# A nanobody against fungal FAD synthase

Target, FAD synthase from Pezizomycotina: MIPTPPPRSLRDKCLELRDKVEAFLTEEPATETLRDVQSQVRKSIEAVDEALHRYRPEQISLSYNGGKDCLVLLVVILARMGRIYYSTPEPSTNGASAITPPEKLQCVYIVAAHPFPEVDEFVETSSAEYGLEVARYVLPMKKGLEIYLEERPSIKAVFVGTRRTDPHGENLTFFDPTDAGWPSFMRIHPVIDWHYVQIWAFIRHLGIEYCPLYDQGYTSLGGIKDTHPNPHLKKQGQNGEGFRPAYELTQDDEERLGRE

Starting nanobody: QVQLVESGGGLVQAGDSLRLSCAASGLTISTAEAGWFRQAPGREREFVASIDGDGSPDYGTDSVKGRFAISRDNAKNTMYLQMNSLKPEDTAVYYCAADKAEDSLGAWHYWGQGTQVTVSS

In silico complex, binder last:
Amino acid sequence: MIPTPPPRSLRDKCLELRDKVEAFLTEEPATETLRDVQSQVRKSIEAVDEALHRYRPEQISLSYNGGKDCLVLLVVILARMGRIYYSTPEPSTNGASAITPPEKLQCVYIVAAHPFPEVDEFVETSSAEYGLEVARYVLPMKKGLEIYLEERPSIKAVFVGTRRTDPHGENLTFFDPTDAGWPSFMRIHPVIDWHYVQIWAFIRHLGIEYCPLYDQGYTSLGGIKDTHPNPHLKKQGQNGEGFRPAYELTQDDEERLGRE
Amino acid sequence: QVQLVESGGGLVQAGDSLRLSCAASGLTISTAEAGWFRQAPGREREFVASIDGDGSPDYGTDSVKGRFAISRDNAKNTMYLQMNSLKPEDTAVYYCAADKAEDSLGAWHYWGQGTQVTVSS
């Protein structure tokens, strides 16, 4: 079998995720956590919708490294693309300038100096699953973004999976320009207010596949040399028996205990 | 705890040179995004120069690029700004800024207290 047609793969996935996310929002939540996740999804939708209103498809990208946060963000983006770009039965302009839906969602992946093979493999397989065009750079973050934007000068905004509990995230808003001395673009943070347990409740409730390192006790992923399984997930009573899965951790302030 | 400490500022004559230093602790300068900013009275803080984890420099304006040079000494965990052919318009408080590579999507999170550079005519 030669290559799958790209527009159908992204379009089909967007429509699938549109249906999943919209159905989730109409469910009676089984737990208080899922009710909170429904609220977070509605806030994220508002930010994604605003971004898709402000920026044409060629002007917007996703920072995607296969981590849990950007995976949740990706699902919400694709669900809204499914509603906004693909839900009319005709290639309609809706009275505005024509928006040509993209064949793939453009993404940038700035790779850690010593990446986990499992992360790279998950990025590759999820890119095929979700119809992503991932530009991969093994460079420092600032340099990689400089080159990316030189190669793709139409890009004016980047979705980023940063949460308020991440380092330096406390005072971010949904839309923050980059600082002077960085390449110029708008950072868009649709999941900024999500908590760790909400990320995992969403992933597990919707049955979203995730990087297998999370089943091995990793709760935050960087490079091999500065990332370890979370010590609070170590199985009790026996050294070297391994670690519980990431979704069994509940406290935001413990999330990065495996990072140097 | 990340700390950045500038030194080397002072009062000089137009045409003189100065070398500013930024000593880092709690952060490894050789893998960080690191840079210099300045703020003159009544003006907004402006980007002067930066050096990335690869050691590649970037400069804010052509005037600075021809006269200023950013560098680092990884053994001393210190970044430098060599300022040559100083002009009165270079008078400002100079700030060292840095961020860890994994933390720095589009922003500068750690800042020094600043060092005054005054260039008299």
């Amino acid at each position: 079998m030669i290559p799958t047609p790209p527009p159908r793969s992204l379009r089909d996935k967007c429509l699938e995720l549109r249906d999943k996310v919209e159905a989730f929002l109409t469910e009676e939540p089984a737990t208080e956590t899922l009710r909170d996740v429904q609220s977070q999804v509605r806030k994220s939708i508002e930010a994604v919708d605003e971004a898709l209103h402000r920026y044409r498809p060629e002007q917007i990208s996703l920072s995607y490294n296969g981590g849990k946060d950007c995976l949740v963000l990706l699902v919400v983006i694709l669900a809204r693309m499914g509603r906004i770009y693909y839900s009319t039965p005709e290639p309609s302009t809706n009275g505005a300038s024509a928006i040509t839906p993209p064949e793939k969602l453009q993404c940038v992946y700035i790779v850690a100096a010593h990446p986990f093979p499992e992360v790279d493999e998950f990025v590759e397989t999820s890119s095929a699953e979700y119809g992503l065009e991932v530009a991969r750079y093994v460079l420092p973050m600032k340099k990689g973004l400089e080159i990316y934007l030189e190669e793709r000068p139409s890009i004016k905004a980047v979705f980023v999976g940063t949460r308020r509990t991440d380092p330096h995230g406390e005072n971010l808003t949904f839309f923050d320009p980059t600082d002077a001395g960085w390449p110029s673009f708008m950072r868009i943070h649709p999941v900024i207010d999500w908590h760790y347990v909400q990320i995992w409740a969403f992933i597990r409730h919707l049955g979203i596949e995730y990087c297998p390192l999370y089943d091995q006790g990793y709760t935050s992923l960087g490079g091999i040399k500065d990332t370890h399984p979370n010590p609070h997930l170590k199985k009790q009573g026996q050294n070297g028996e391994g670690f519980r899965p990431a979704y069994e951790l509940t406290q935001d302030d413990e999330e990065r205990l495996g990072r140097e | 705890q990340v700390q950045l400490v500038e030194s080397g500022g002072g009062l000089v004559q137009a045409g003189d040179s100065l070398r500013l230093s930024c000593a880092a602790s709690g952060l490894t300068i050789s893998t960080a995004e690191a840079g210099w900013f300045r703020q003159a009275p009544g003006r907004e803080r402006e980007f002067v120069a930066s050096i990335d984890g690869d050691g590649s420099p970037d400069y804010g304006t052509d005037s600075v690029k021809g006269r200023f040079a950013i560098s680092r000494d990884n053994a001393k965990n210190t970044m430098y700004l060599q300022m040559n052919s100083l002009k009165p318009e270079d008078t400002a408080v100079y700030y060292c800024a840095a961020d860890k590579a994994e933390d720095s999507l589009g922003a500068w999170h750690y800042w020094g207290q600043g060092t005054q550079v005054t260039v008299s005519s």

Numbering runs sequentially along each chain, not by an antibody scheme. Mutated positions are always the binder's, and numbers above 121 always the target's. All structures and binding changes were computed, and none was confirmed by measurement.

In the starting model, the binder's CDR3 set Leu105 among the target's Met141, Leu145, Val160 and Arg187, and ran past His168 and the Asp179 to Trp182 loop. CDR1 and CDR2 met Pro140 and Lys142, while framework Phe37 and Phe47 covered Ala180. Each mutant was compared with the baseline, the best design up to then.

## 1. Gly53 to Ser, Asp103 to Glu

Gly53 in CDR2 grazed Pro140, and Asp103 in CDR3 lay against Pro167 and His168. Swapping in Ser and Glu left an about equally good predicted binder, and the baseline stood. Ser53 remained peripheral, while the longer Glu103 hydrogen-bonded to His168, perhaps gaining little over bonding to water.

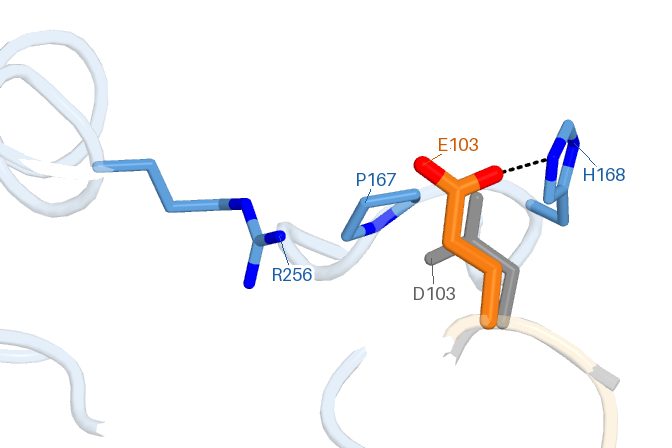
Asp103 to Glu beside Pro167, His168 and Arg256, with the old side chain gray, the new one orange and target residues blue. In every panel, a dashed line is a polar contact in that particular model; the discussion ignores those that don't recur across predictions.

## 2. Glu33 to Gln, Ser50 to Trp, Leu105 to Met

Glu33 in CDR1 touched Lys142, Ser50 in CDR2 hydrogen-bonded to it, and Leu105 occupied the hydrophobic pocket. Predicted binding was impaired, and the mutant was dropped. Gln33 bonded to the lysine's backbone, Trp50 merely leaned on the lysine, and Met105 stayed in the pocket. Phe47 left Ala180, suggesting that the bulky tryptophan crowded its surroundings.

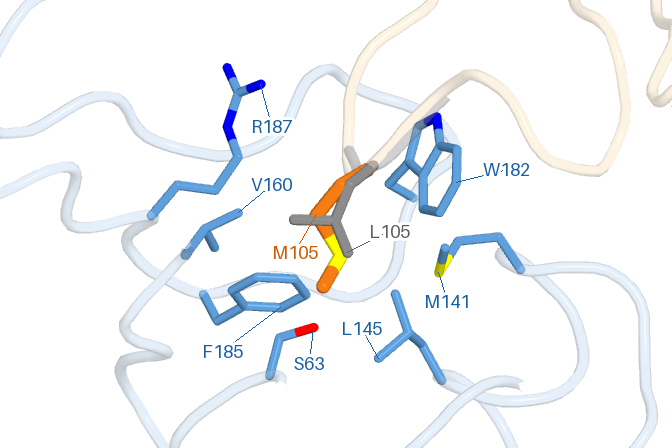
Leu105 to Met among Met141, Leu145, Val160, Phe185 and Arg187.

## 3. Gly53 to Ser, Asp54 to Leu, Ala107 to Gly

Gly53 skimmed Pro140, Asp54 rested on it, and the backbone of Ala107 in CDR3 bonded to Trp182. Predicted binding improved, and this mutant became the baseline. Ser53 and Gly107 kept the old contacts, Leu54 and Asp52 now lay against Pro140, and Ser104 bonded to the Pro167 backbone. Leucine plausibly suited the nonpolar proline ring better than a carboxylate, though no mutation was tested alone.

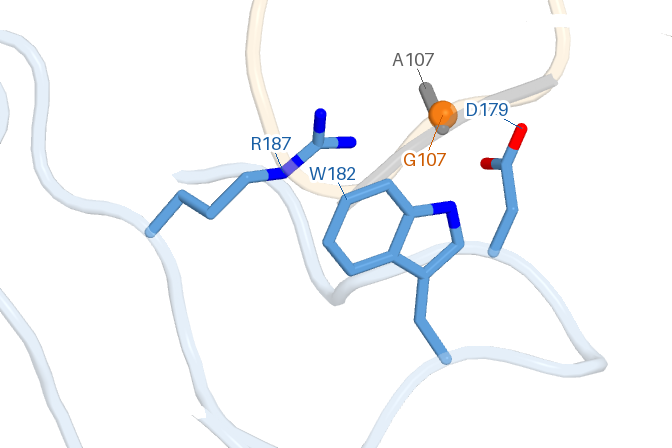
Ala107 to Gly near Asp179, Trp182 and Arg187.

## 4. Leu54 to Asp, Ser56 to Asp, Asp103 to Glu

Leu54 covered Pro140, Ser56 in CDR2 had no lasting partner, and Asp103 touched His168. The substitutions left a far weaker predicted binder, which was discarded. Asp54 and Asp52 both lost the proline, Asp56 only brushed Lys143, and Glu103 moved to Pro167. Clustered negative charges may have unsettled CDR2.

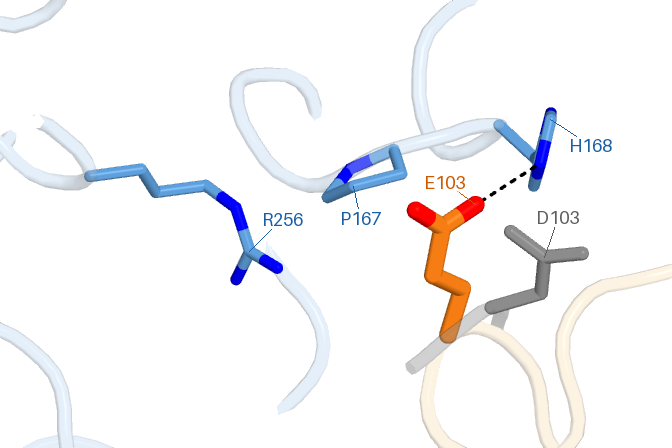
Asp103 to Glu near Pro167, His168 and Arg256.

## 5. Leu54 to Ile, Ser104 to Trp

Leu54 sat on Pro140, and Ser104 in CDR3 bonded to the Pro167 backbone. Severe impairment followed in the prediction, so the baseline held. Ile54 kept the proline, but Asp52 lost it. Trp104 gave up the hydrogen bond and reached Met141, Leu145 and Phe185, probably competing with Leu105 for the pocket.

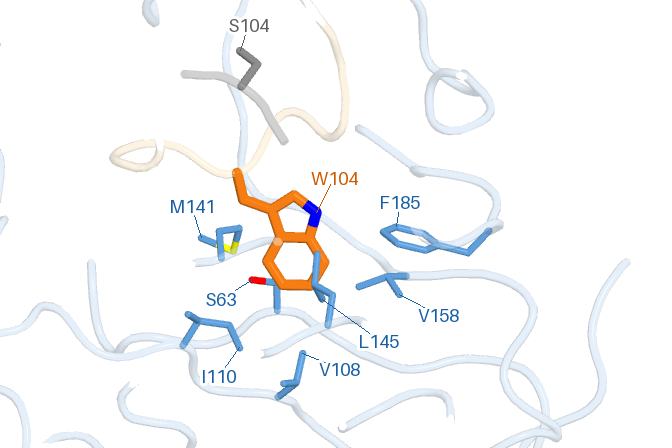
Ser104 to Trp among Met141, Leu145 and Phe185, with the old binder laid onto the new pose.

## 6. Glu33 to Tyr, Trp108 to Gly

Glu33 formed a salt bridge with Lys142. Trp108 in CDR3 lay against Trp182 and hydrogen-bonded to Asp179 and Ala180. Predicted binding deteriorated sharply, and the mutant was rejected. It could not be placed reliably on the target, so its contacts were unknown. Losing the indole may have removed an anchor, but Tyr33 could also have contributed.

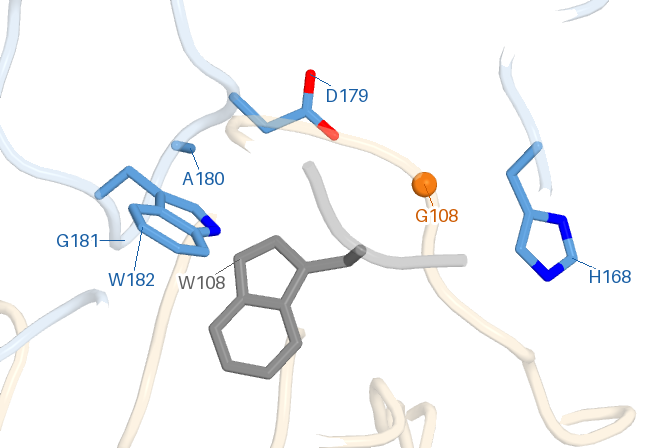
Trp108 to Gly beside Asp179, Ala180 and Trp182, with the mutant laid onto the earlier pose.

## 7. Leu54 to Phe, Asp99 to Leu

Leu54 contacted Pro140, while Asp99 in CDR3 just reached Trp182. The exchange left a binder predicted to be about as good, and the baseline was retained. Phe54 spread over Leu139 and Pro140, and Leu99 met Lys142 and Trp182. The added contacts did not explain the unchanged result, although losing an acid near the lysine might have offset them.

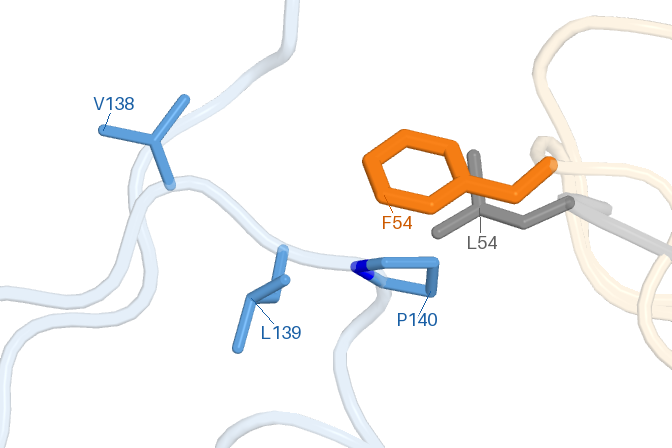
Leu54 to Phe beside Val138, Leu139 and Pro140.

## 8. Leu105 to Phe, Gly107 to Ser, Trp108 to Asn

Leu105 sat in the pocket, Gly107 bonded to Trp182 through its backbone, and Trp108 gripped the Asp179 loop. The computed result was a large impairment, and the mutant was set aside. Phe105 extended to the target's Ser63, Ser107 bonded to Arg187 instead, and Asn108 made hydrogen bonds without aromatic packing. Asp58 also lost its salt bridge to Lys142. Losses outside the pocket probably outweighed any benefit within it.

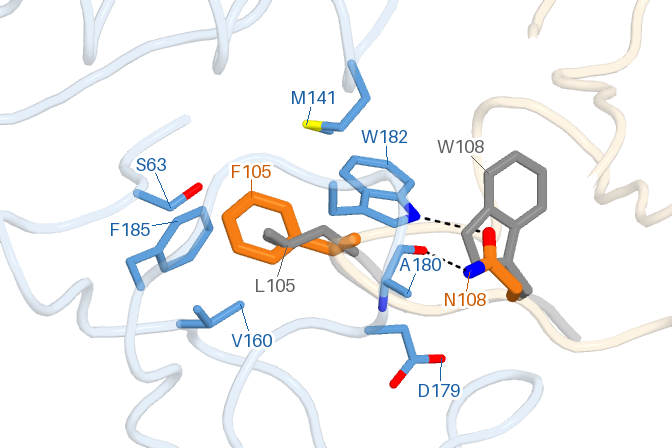
Leu105 to Phe and Trp108 to Asn, with Met141, Val160, Asp179, Trp182 and Phe185.

## 9. Asp52 to Val, Asp103 to Met

Asp52 in CDR2 adjoined Pro140, and Asp103 adjoined His168. Against the baseline, predicted binding deteriorated greatly, and neither mutation was kept. Met103 preserved the histidine contact, whereas Val52 found no stable partner. The aspartate may have helped shape CDR2, a role that greater hydrophobicity could not replace.

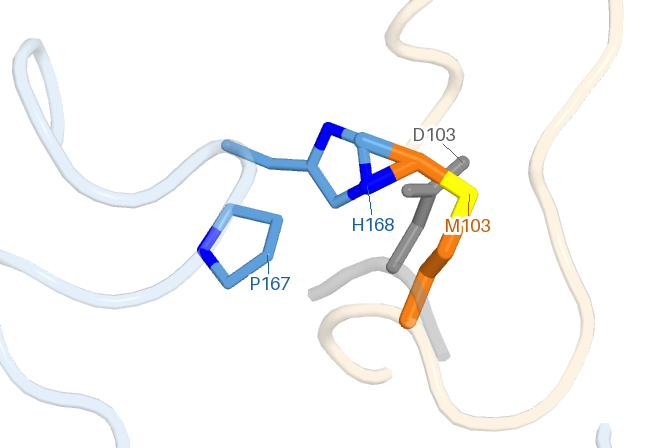
Asp103 to Met beside Pro167 and His168.

## 10. Asp52 to Ala, Leu54 to Met

Both original residues rested against Pro140. Replacing them gave a much weaker predicted binder, and the baseline remained. Met54 covered Leu139 and Pro140, as Phe54 had, but Ala52 fell out of contact. Together with mutant 9, this pointed toward the loss of Asp52, without isolating it.

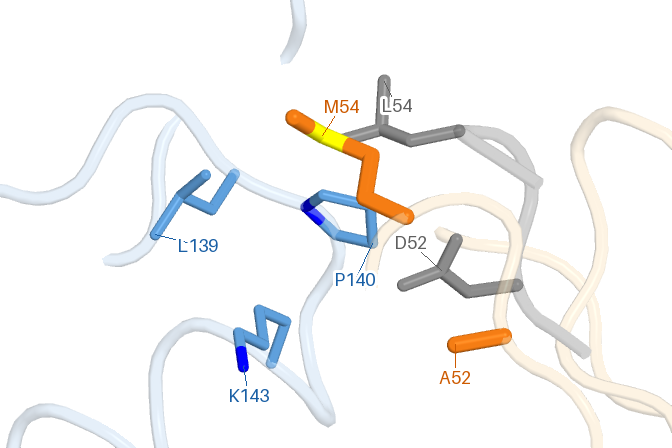
Leu54 to Met and Asp52 to Ala near Leu139, Pro140 and Lys143.

## 11. Glu102 to Gln, Gly106 to Thr

In CDR3, Glu102 loosely bordered Pro167, Arg256, Arg259 and Glu260, and Gly106 made a backbone-to-backbone hydrogen bond with Asp179. Modelled binding was impaired, and the mutant was not kept. Gln102 grazed Met141, while Thr106 abandoned Asp179 for Leu172 and Arg187. Ser104 and Gly107 also lost hydrogen bonds, suggesting that a side chain at 106 distorted the loop.

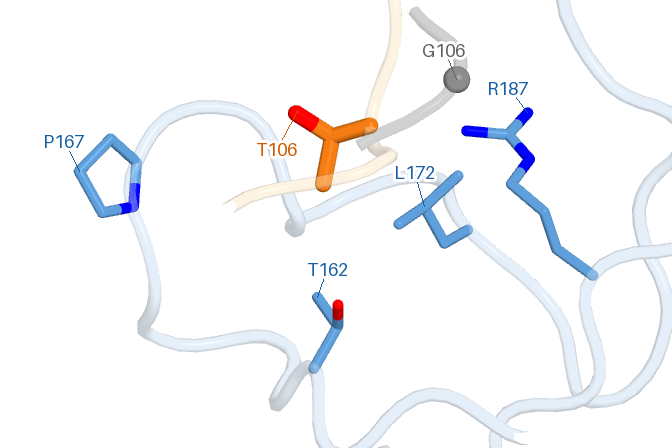
Gly106 to Thr near Pro167, Leu172 and Arg187, with the old binder laid onto the new pose.

## 12. Glu102 to Trp, Ser104 to Met, Gly106 to Phe

Glu102 lay at the rim, while Ser104 and Gly106 bonded to the backbones of Pro167 and Asp179. Predicted binding deteriorated, leaving the baseline in place. The pose shifted: Trp102 met the target's Ala112 and Gly222, Met104 touched Met141, and Phe106 entered the pocket. Leu105 lost Met141 and Val160, so the new bulk apparently displaced existing packing.

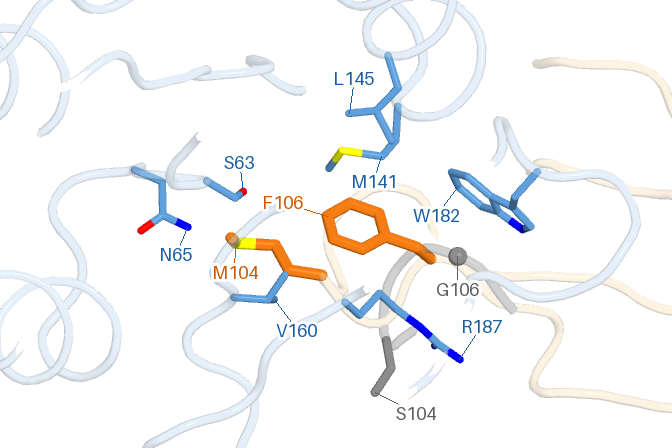
Gly106 to Phe and Ser104 to Met among Met141, Leu145, Val160, Trp182 and Arg187.

## 13. Glu33 to Val, Leu105 to Trp

Glu33 paired with Lys142, and Leu105 touched Met141, Leu145, Val160 and Phe185. Swapping in Val and Trp left a stronger predicted binder, which became the baseline. Val33 gave up the salt bridge and only skimmed Lys142 and Trp182. Trp105 kept the pocket contacts and the backbone bond to Arg187, and also reached the target's Ser63 and Val158. Asp99 gained a hydrogen bond to His168 as Tyr110 lost one. Fuller occupation of the pocket was the likeliest cause, though Val33 may have shared the credit.

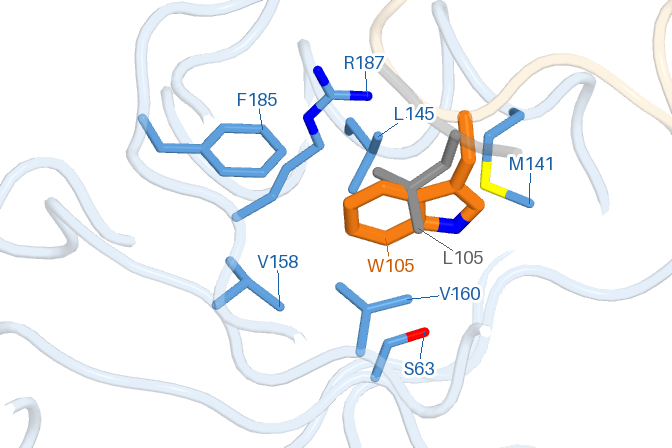
Leu105 to Trp among the target's Ser63, Met141, Leu145, Val158, Val160, Phe185 and Arg187.

## 14. Asp52 to Asn, Trp105 to Asn

Asp52 touched Pro140, and Trp105 filled the pocket. A large impairment was predicted, and the mutant was discarded. Asn52 retained the proline, but Asn105 made only glancing contact with Met141, Val160 and Arg187, and the pose moved. A small polar amide was probably a poor match for these largely nonpolar walls.

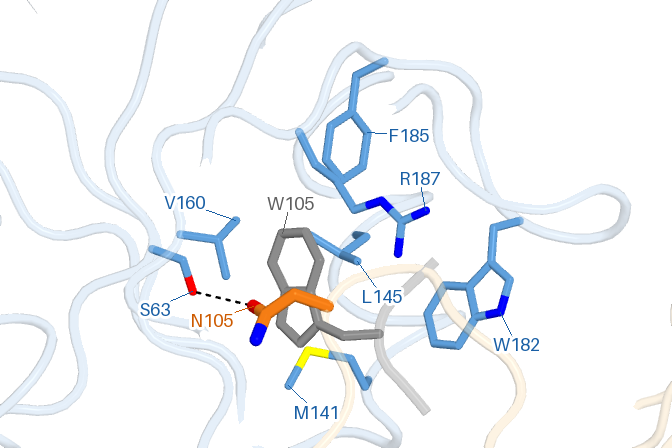
Trp105 to Asn among Met141, Leu145, Val160, Phe185 and Arg187.

## 15. Ser104 to Leu, His109 to Ala

Ser104 now lay against Trp182, and His109 in CDR3 against His168. Predicted binding deteriorated, so the baseline stayed. Ala109 still touched His168, but Leu104 turned toward Met141, as Trp and Met had. Hydrogen bonds from Ser50 to Lys142 and Asp99 to His168 disappeared, consistent with crowding beside the pocket.

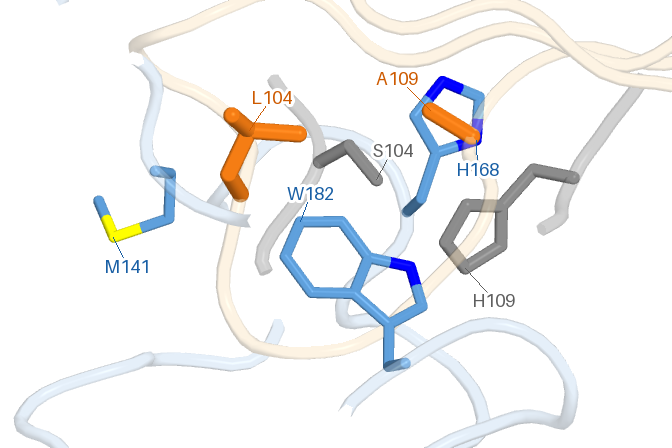
Ser104 to Leu and His109 to Ala near Met141, His168 and Trp182.

## 16. Ser50 to Thr, Asp58 to Glu, Gly106 to Val

Ser50 hydrogen-bonded to Lys142, Asp58 in CDR2 salt-bridged it close to Glu146, and Gly106 bonded to Asp179. The substitutions left a far weaker predicted binder, which was not adopted. Glu58 kept the salt bridge, but Thr50 lost its hydrogen bond. Val106, like Thr106, traded Asp179 for Arg187, while Ser104 and Gly107 let go of Trp182. The loop again seemed to need glycine.

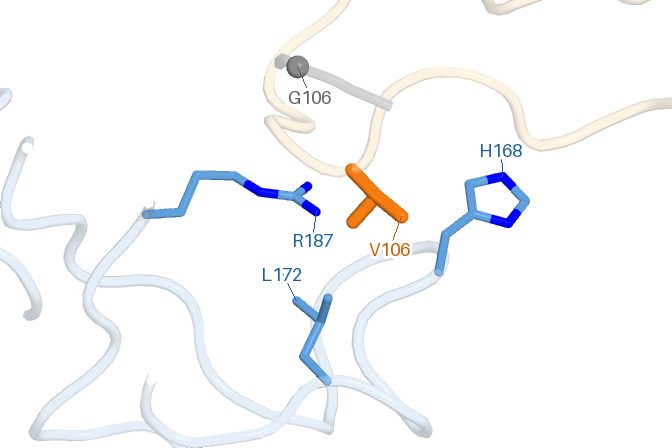
Gly106 to Val near His168, Leu172 and Arg187, with the old binder laid onto the new pose.

## The final design

The best design was mutant 13: QVQLVESGGGLVQAGDSLRLSCAASGLTISTAVAGWFRQAPGREREFVASIDSLGSPDYGTDSVKGRFAISRDNAKNTMYLQMNSLKPEDTAVYYCAADKAEDSWGGWHYWGQGTQVTVSS

It carried Glu33 to Val, Gly53 to Ser, Asp54 to Leu, Leu105 to Trp and Ala107 to Gly. It was predicted to bind far better than the starting nanobody, through a confidently modelled interface.

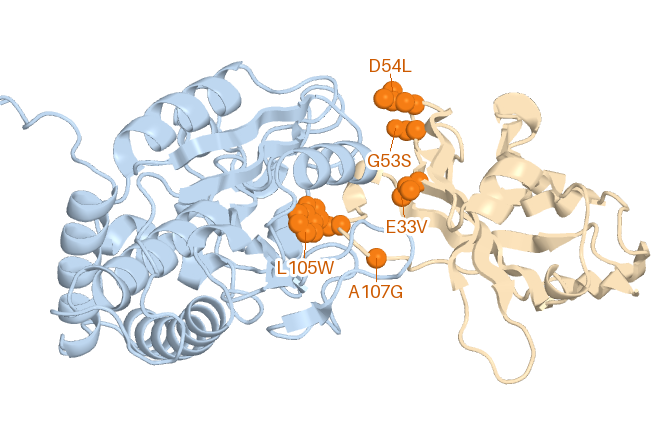
The final complex, with the target pale blue, the binder pale orange and side chains that differ from the start as orange spheres.

## What the target wanted

Because mutations came in groups, these preferences were inferences. The predictions favored a large hydrophobic side chain, best of all Trp, at binder position 105, filling the pocket lined by Met141, Leu145, Val158, Val160 and Phe185. They favored small neighbors, Ser104, Gly106 and Gly107, which let the binder's backbone bond to Asp179 and Trp182, and an aromatic Trp108 against that same target loop.

In CDR2, they favored Asp52 and a nonpolar Leu or Phe at 54 beside Pro140, with Ser50 and acidic Asp58 holding Lys142. The salt bridge from position 33 appeared dispensable. Framework Phe37 and Phe47 on Ala180, and Tyr110 on His168, were never varied.

The predictions disfavored bulk at 104, side chains at 106, a small polar residue at 105, loss of Trp108 or Asp52, and extra acids at 54 and 56. Added contacts seldom helped when they cost the existing hydrogen bonds around the pocket.